# A helical minibinder against a Diaporthe lipid transfer protein

The binder covered a largely hydrophobic surface of the phosphatidylglycerol/phosphatidylinositol transfer protein from Diaporthe, formed by several strands, a short helix and neighbouring loops. The 78-residue starting design laid its first helix along this surface, with a second helix making further contacts beside it.

Target sequence: MKPSTIITVISGAIASSGTVSLPDEGEDTQDTSINEARPPATDDIPGKNPFSLCRGDHSRDIAEINQIDLIPNPPVKGQDLTVLAAGTLHDAIEKGTAVDIKVKFIGSVVYHHRFDVCDELEKMGQSCPLPAGPVYFNETFPIIKKIPHGNFFVHADAWSGNGAAVTCFDGKLRF

Starting binder: PPPPPPSSGDRSIARAFLALFFMAAAMIIAALEALAEVMDDNGDDDDDDSDDDIRRRVQRKMDEKMDEYFRRFAARLA

Co-folded model of the target and the binder:
Amino acid sequence: MKPSTIITVISGAIASSGTVSLPDEGEDTQDTSINEARPPATDDIPGKNPFSLCRGDHSRDIAEINQIDLIPNPPVKGQDLTVLAAGTLHDAIEKGTAVDIKVKFIGSVVYHHRFDVCDELEKMGQSCPLPAGPVYFNETFPIIKKIPHGNFFVHADAWSGNGAAVTCFDGKLRF
Amino acid sequence: PPPPPPSSGDRSIARAFLALFFMAAAMIIAALEALAEVMDDNGDDDDDDSDDDIRRRVQRKMDEKMDEYFRRFAARLA
């Protein structure tokens, strides 16, 4: 039985008594540089994925990402990748909202694109504003075998026309 | 939460978010493919294999790939 049409989004309610109780966790400084200082775990996005929210305050993000599951995780070149995501729009997405996508390979930006959300939606017969509410995503993408071996850094950043944060997350994909 | 029953209004909201997230995910996936093709097609341009050259070549290939992904996505929305 394949529940491929059913989004089984179960936030990992990690009721763990193994929560690290370190008394000195005040280190909130800039850890944006990719180094071995420590793993990026503070704002991990729930689910089986390698993504975390960007550094900063996310309490006012218009789009809350409730869960992302990658199947498989980590992704495997030559195998299809299914992306399941669930989120909540706390406010409408208005005209002027932009998204910036950046992909780095071994420290170098290999793709960088910025687009206006509502302009692109209009090309698909949709229109803004996008009303607030829960949202779901379930798509499968073929992943070719030729992807170069190495670490890819992915960064997605979105904001409204008046500068309000929509979402920001990043992650590392290894192939 | 249970998905809402399909209706004109509910489909519009679901389709709009699906379109937005699909665009972001498709761009990321297509960029990986384009990079693979650029590195596979990389001829004897070793003095032009700077980061800017690779990025420019990837971005050129991306226009073609995004048209293909958007056509597939539009078919799913239909």
């Amino acid at each position: 039985m394949k529940p491929s049409t059913i989004i089984t989004v179960i936030s990992g309610a990690i009721a763990s008594s193994g929560t690290v109780s370190l008394p000195d966790e005040g280190e909130d400084t800039q850890d944006t540089s990719i180094n071995e200082a420590r793993p990026p775990a503070t704002d991990d996005i729930p689910g089986k994925n390698p993504f975390s929210l960007c550094r900063g305050d996310h309490s006012r993000d218009i789009a809350e990402i409730n869960q992302i599951d990658l199947i498989p995780n980590p992704p495997v070149k030559g195998q299809d990748l299914t992306v399941l995501a669930a989120g909540t729009l706390h406010d409408a997405i208005e005209k002027g909202t932009a998204v910036d996508i950046k992909v780095k390979f071994i420290g170098s930006v290999v793709y960088h694109h910025r687009f206006d959300v509502c302009d692109e939606l209009e090309k698909m017969g949709q229109s803004c504003p996008l009303p607030a509410g829960p949202v779901y995503f379930n798509e499968t993408f073929p992943i070719i075998k030729k992807i170069p071996h190495g670490n890819f850094f992915v960064h997605a950043d979105a904001w409204s026309g008046n500068g309000a944060a929509v979402t920001c997350f990043d992650g590392k994909l290894r192939f | 939460p249970p998905p809402p029953p399909p209706s004109s209004g509910d489909r519009s909201i679901a389709r709009a978010f699906l379109a937005l997230f699909f665009m972001a995910a498709a761009m990321i996936i297509a960029a990986l493919e384009a990079l693979a093709e650029v590195m596979d097609d990389n001829g004897d341009d070793d003095d032009d294999d700077s980061d800017d050259d690779i990025r420019r070549r990837v971005q050129r290939k991306m226009d073609e790939k995004m048209d293909e992904y958007f056509r597939r996505f539009a078919a799913r929305l239909a």

No structure or outcome here was measured; each effect came from comparing computer-predicted interfaces. Every variant was made from the working design, the best binder up to that point, and judged against it.

## 1. P1M and E33I

The variant with P1M and E33I ranked worse. It could not be placed reliably on the target. The binder's Pro1 had made no stable contact, whereas Glu33 in the first helix had rested on the target's Ile144, making E33I the likelier cause, although that contact does not explain why isoleucine would be unwelcome.

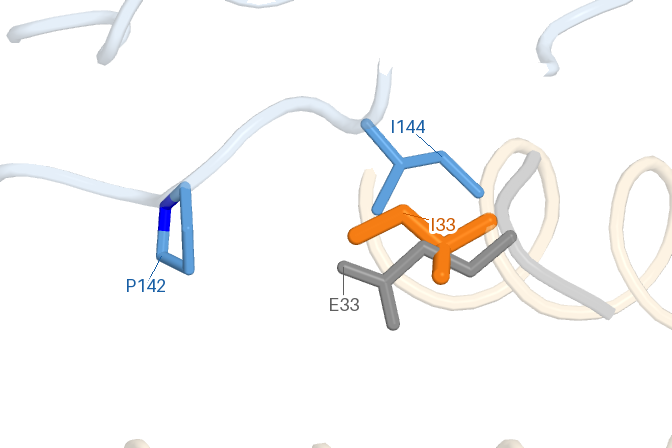
E33I is shown near the target's Pro142 and Ile144, with the old side chain gray, the new one orange and target residues blue. Only one of the repeated predictions is pictured each time, with dashes for its possible hydrogen bonds; the text goes by what most predictions agree on, which may be fewer bonds.

## 2. F22V and E33R

With F22V and E33R, the modelled interface deteriorated sharply. The binder's Phe22 had spanned the target's Phe137, Glu139 and Phe141. Valine was probably too short to cover that patch, but the new pose was uncertain, and the charge reversal beside the target's Ile144 could also have contributed.

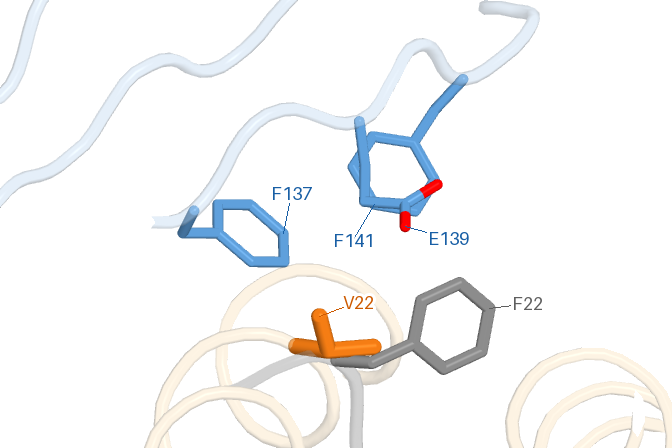
F22V is shown with the target's Phe137, Glu139 and Phe141.

## 3. F22I, M23Y and I54L

Combining F22I, M23Y and I54L left the ranking about the same. Ile22 no longer reached the target's Phe141, which the binder's Phe73 now touched. Tyr23 gave up methionine's contact with the target's Leu121 but hydrogen-bonded to Glu120, while position 54 remained marginal. Gains and losses may have cancelled, and none of these substitutions was kept.

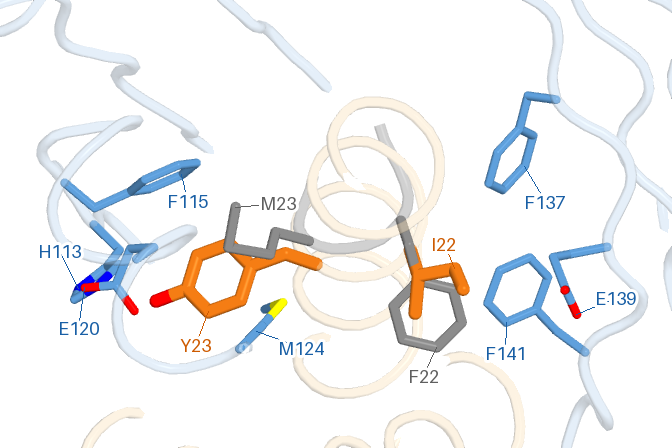
M23Y and F22I are shown among the target's Phe115, Glu120, Met124, Phe137, Glu139 and Phe141.

## 4. Q59R and R76N

Predicted affinity was lower with Q59R and R76N, both in the second helix. Gln59 had touched the target's Tyr111 and hydrogen-bonded to the His112 backbone, and Arg76 had formed a salt bridge with the target's Glu139. No dependable pose emerged, but neutral asparagine could not have preserved that charge pair, a plausible cost.

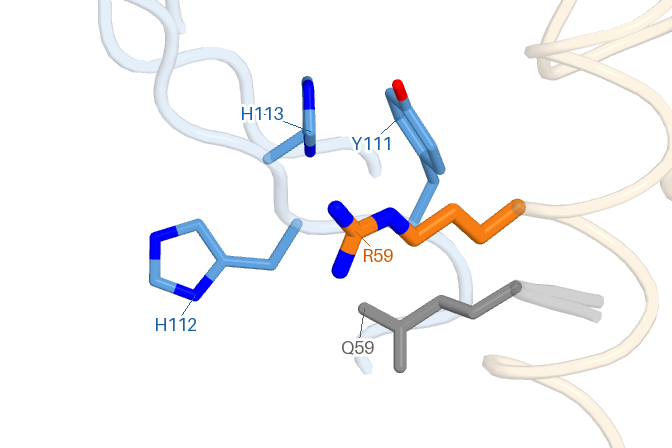
Q59R is shown beside the target's Tyr111, His112 and His113.

## 5. M23L and D51E

M23L with D51E made no appreciable difference. Leu23 still lay against the target's Phe115, Glu120 and Met124, though not Leu121. Glu51 lost the hydrogen bond that aspartate had made with the target's Ser108, suggesting that this bond contributed little. The working design stayed unchanged.

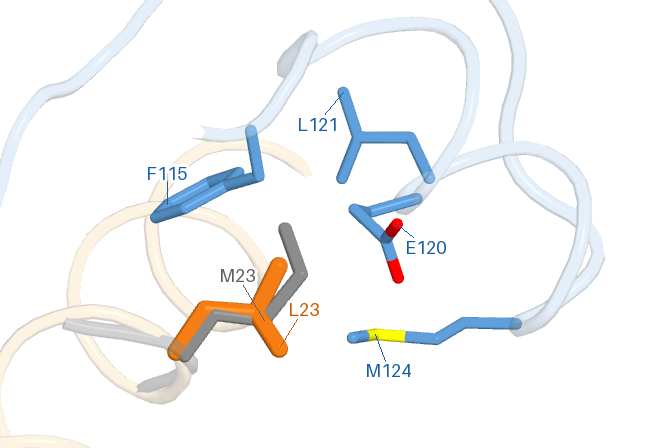
M23L is shown with the target's Phe115, Glu120, Leu121 and Met124.

## 6. L20I, A31L and R76L

The variant carrying L20I, A31L and R76L ranked worse. Its placement was unreliable, leaving only the old contacts as a guide. The binder's Leu20 had touched the target's Val117, and Ala31 had sat against Tyr111, where leucine may have been too bulky. Replacing Arg76 again removed a charged partner for the target's Glu139.

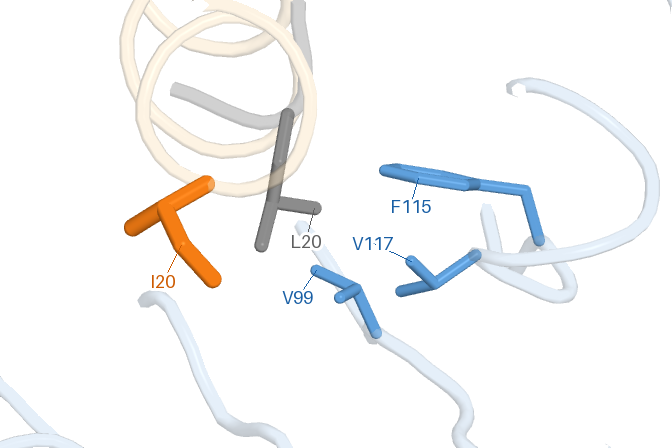
L20I, overlaid on the working design's pose, is shown near the target's Val99, Phe115 and Val117.

## 7. L35M and V58E

L35M and V58E lowered predicted affinity greatly. The binder's Leu35 had nestled among the target's Phe105, Val110, Pro148 and Phe152, with Val58 covering Val110 and Tyr111 alongside. The prediction settled on no clear pose. A glutamate against this nonpolar surface seemed the likelier problem, although flexible methionine may also have fitted less well.

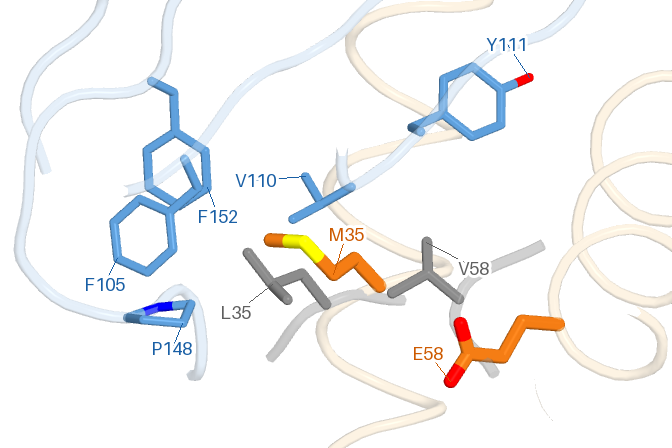
L35M and V58E are shown with the target's Phe105, Val110, Tyr111, Pro148 and Phe152.

## 8. F17Y and M27H

F17Y and M27H improved the modelled interface greatly and were carried forward. Phe17 had touched the target's Val135 and Tyr136; Tyr17 lay against Leu89, Leu130 and Val135 and hydrogen-bonded to the backbone of Pro131 and Ala132. Its added hydroxyl plausibly anchored the ring at that loop.

Met27 had contacted the target's His113 and Phe115, whereas His27 met Ile101 and Phe115 and hydrogen-bonded to Tyr111 and Glu120. The binder's Ala16 also gained a backbone hydrogen bond to the target's Gln126. Both substitutions added polar contacts to hydrophobic packing, so neither could be credited alone.

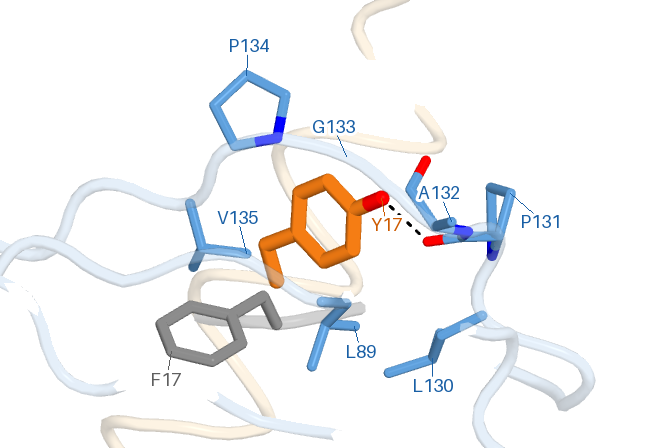
F17Y is shown with the target's Leu89 and the stretch from Leu130 to Val135.

## 9. L32I, A36L and M39Q

Together, L32I, A36L and M39Q ranked far worse. Ile32 lost leucine's contact with the target's Phe175, and Gln39 only grazed Pro148, where methionine had covered both it and Phe105. Leu36 spread beyond the target's Lys146 to Ile144, Ile147 and Pro148, but the binder's Leu35 lost Pro148 and His27 lost its hydrogen bonds. The larger side chain may have displaced its neighbours.

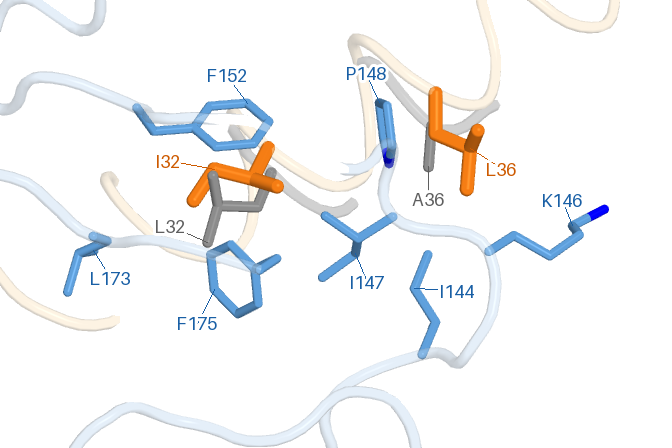
L32I and A36L are shown with the target's Ile144, Lys146, Ile147, Pro148, Phe152 and Phe175.

## 10. A19L, A36G and D51T

The modelled interface deteriorated with A19L, A36G and D51T. Leu19 reached past the target's Met124 to Leu121 and Gln126, perhaps crowding the binder's Ala16, which lost Gln126, and Ile13, which lost Pro131. Gly36, a poor helix former, only brushed the target's Lys146 and Pro148, and Thr51 made no hydrogen bond to Ser108.

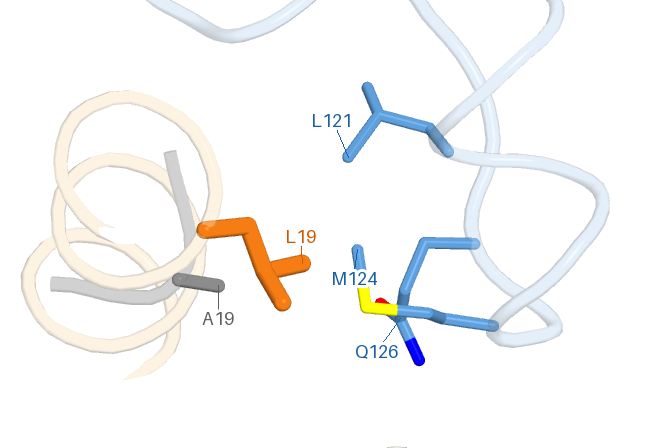
A19L is shown with the target's Leu121, Met124 and Gln126.

## 11. R15Y, A74F and L77K

Predicted affinity fell with R15Y, A74F and L77K. All three positions had been marginal. Tyr15 now hydrogen-bonded to the target's Glu139 and Phe74 rested on Met124, while Lys77 made no lasting contact. However, the binder's Ile13 lost Pro131, Ala16 lost its hydrogen bond to Gln126, and Tyr17 lost Leu89. Disturbing this end of the first helix may have outweighed the additions.

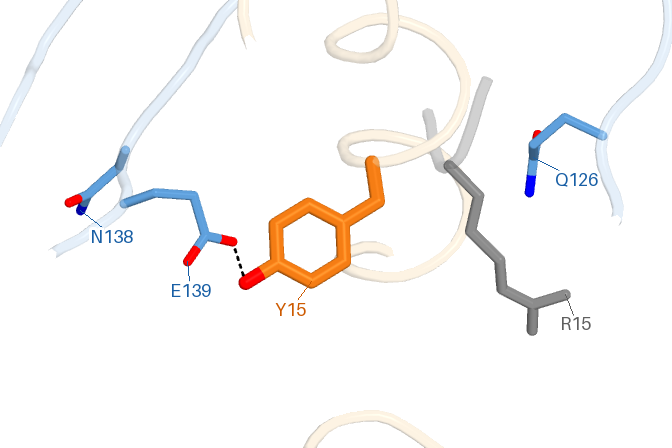
R15Y is shown near the target's Gln126, Asn138 and Glu139.

## 12. A16V, L35D and F70L

A16V, L35D and F70L gave a far worse ranking. Without a trustworthy pose, the clearest suspect was Asp35, which put a charge where leucine had filled the target's hydrophobic pocket around Phe105 and Phe152. Val16 also added bulk beside the target's Gln126, and Leu70 removed a ring that had covered Glu120, Lys123 and Met124.

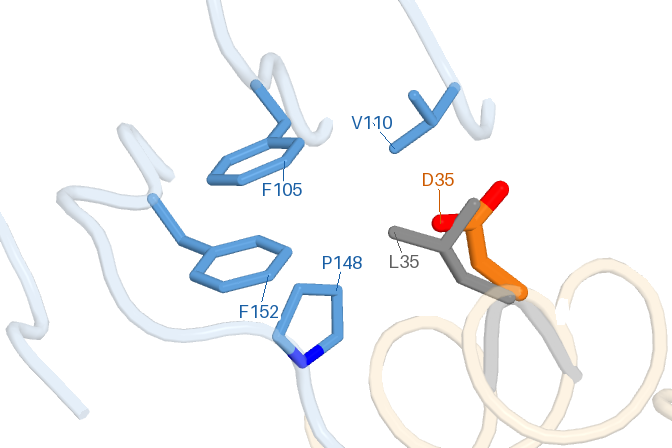
L35D is shown with the target's Phe105, Val110, Pro148 and Phe152.

## 13. D45G and F70Y

The ranking held roughly level with D45G and F70Y, and neither was kept. Position 45, in the binder's connecting loop, had no stable contact either way. Tyr70 retained phenylalanine's packing and hydrogen-bonded to the target's Glu120, while His27 lost its hydrogen bonds to Glu120 and Tyr111, possibly an even exchange.

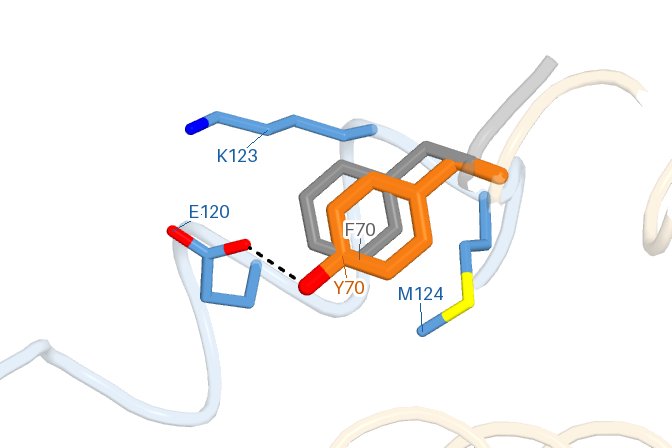
F70Y is shown with the target's Glu120, Lys123 and Met124.

## 14. Y17F, I28L and L32P

The variant with Y17F, I28L and L32P ranked worse. Phe17 kept tyrosine's packing but could not hydrogen-bond to the backbone of the target's Pro131 and Ala132. Leu28 added the target's Ile101 and Phe169 to its Val154 contact, and Pro32 retained leucine's partners, though proline tends to distort a helix. His27 also lost its hydrogen bonds. The result was consistent with a useful Tyr17 hydroxyl without isolating it.

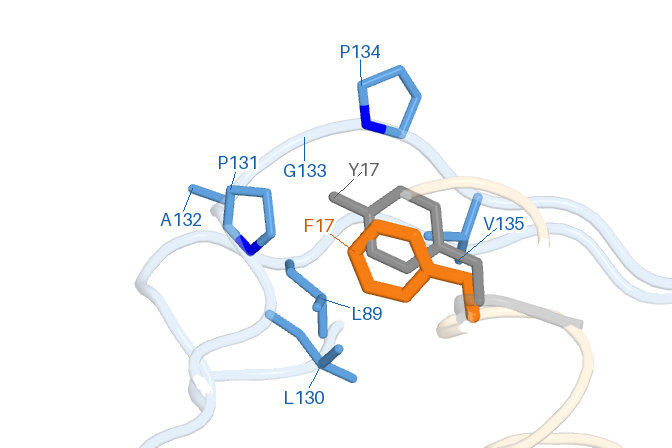
Y17F is shown with the target's Leu89, Leu130, Pro131, Ala132 and Val135.

## 15. M23F, H27V and I29S

Predicted affinity dropped steeply with M23F, H27V and I29S, and the pose became uncertain. Val27 could not reproduce histidine's polar contacts, and small, polar Ser29 was unlikely to cover the target's Phe141 and Ile143 as isoleucine had. Phe23 was a less obvious cause, since an earlier variant had tolerated tyrosine there.

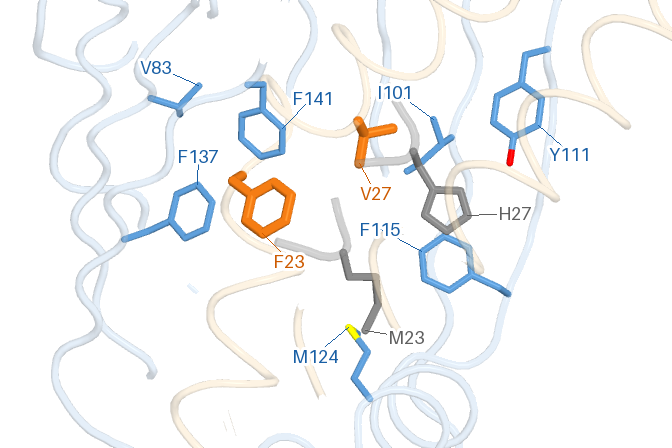
M23F and H27V, overlaid on the working design's pose, are shown near the target's Ile101, Tyr111, Phe115 and Met124.

## 16. L18R, A24V and L35F

The modelled interface improved with L18R, A24V and L35F, and this variant became the working design. Arg18 traded leucine's packing on the target's Phe137 for a salt bridge with Glu139. Val24 only skimmed the target's Ile101 and Phe169. Phe35 kept leucine's partners, Phe105, Val110, Pro148 and Phe152, and may have filled their pocket more fully. Either the charge pair or the ring could explain the gain, which came although the binder's Leu32 lost Ile147 and Met39 lost Phe105.

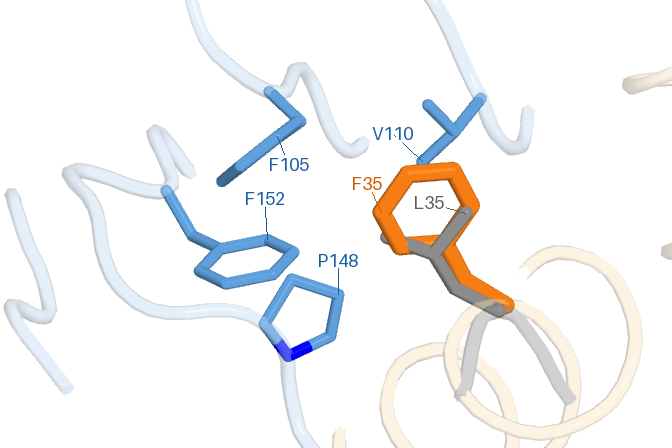
L35F is shown with the target's Phe105, Val110, Pro148 and Phe152.

## 17. F21M and D51P

F21M with D51P ranked about the same and was not adopted. Met21 kept phenylalanine's contact with the target's Phe137 and exchanged Ala85 for Val135, suggesting that a nonpolar side chain without a ring could serve here. Position 51 stayed peripheral, brushing the target's Val109 instead of Ser108.

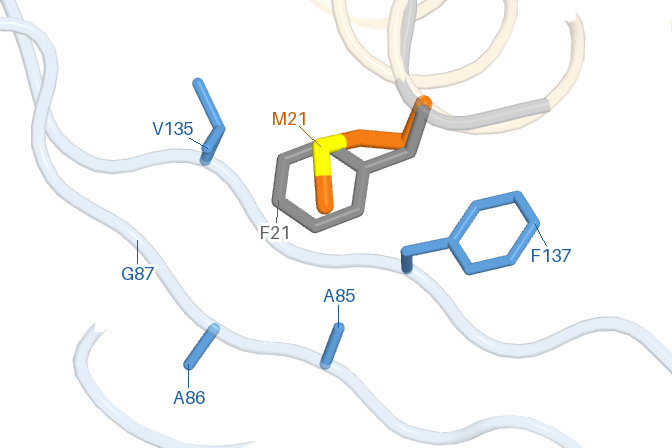
F21M is shown with the target's Ala85, Val135 and Phe137.

## 18. A16Q, Q59R and F70Y

A16Q, Q59R and F70Y left predicted affinity essentially unchanged and were not kept. Gln16 exchanged alanine's contacts with the target's Gln126 for packing on Leu130 and hydrogen bonds to the Ser127 and Pro129 backbone. Arg59 engaged the target's Tyr111 and His113 more closely than glutamine had, and Tyr70 again bonded to Glu120. The contacts did not explain the lack of gain. Tolerance of Arg59 here pointed tentatively to R76N as the problem in variant 4.

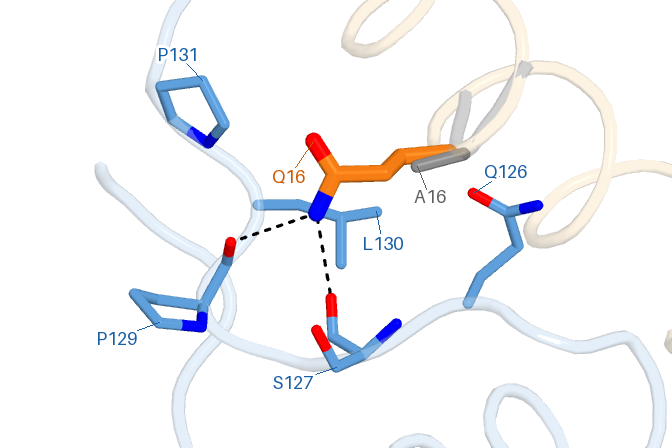
A16Q is shown with the target's Gln126, Ser127, Pro129, Leu130 and Pro131.

## The final design and what the predictions favored

Variant 16 was the best overall, carrying F17Y, L18R, A24V, M27H and L35F. It ranked far better than the start and had a confidently predicted interface.

Final binder: PPPPPPSSGDRSIARAYRALFFMVAAHIIAALEAFAEVMDDNGDDDDDDSDDDIRRRVQRKMDEKMDEYFRRFAARLA

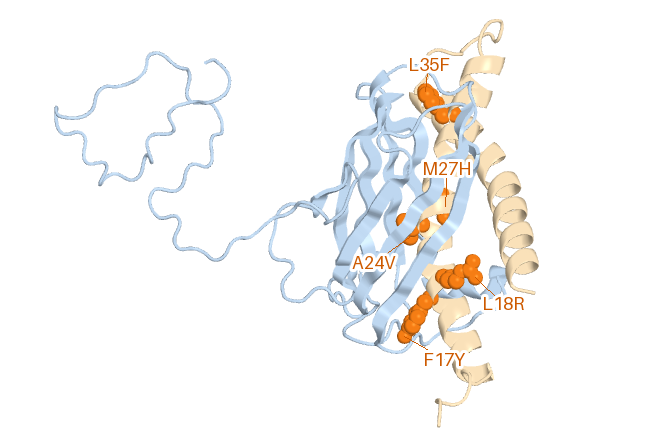
The final complex is shown with the target pale blue, the binder pale orange and side chains that differ from the start as orange spheres.

The predictions favored a hydrophobic face on the binder's first helix, though every preference came from combined substitutions. Phe21, Phe22 and Ile29 covered the target's strand from Phe137 to Ile143; Met23 met Phe115 and Met124; and Leu32 and Phe35 occupied the region around Phe152. Positions 21 to 23 tolerated some other sizeable, largely nonpolar side chains.

Polar groups were favored where the target offered partners: Tyr17 at the backbone of Pro131 and Ala132, Arg18 and Arg76 at Glu139, and Asp40 at Lys146. His27 suited the site by the target's Ile101 and Phe115, although its hydrogen bonds were absent from the final model. Binder position 51 appeared permissive.

The predictions argued against acidic side chains at binder positions 35 and 58, small ones at 22 and 29, proline or glycine within the first helix, and replacing Glu33 or Arg76. They also disfavored extra bulk at 19 or 36, where new contacts came with the loss of established ones.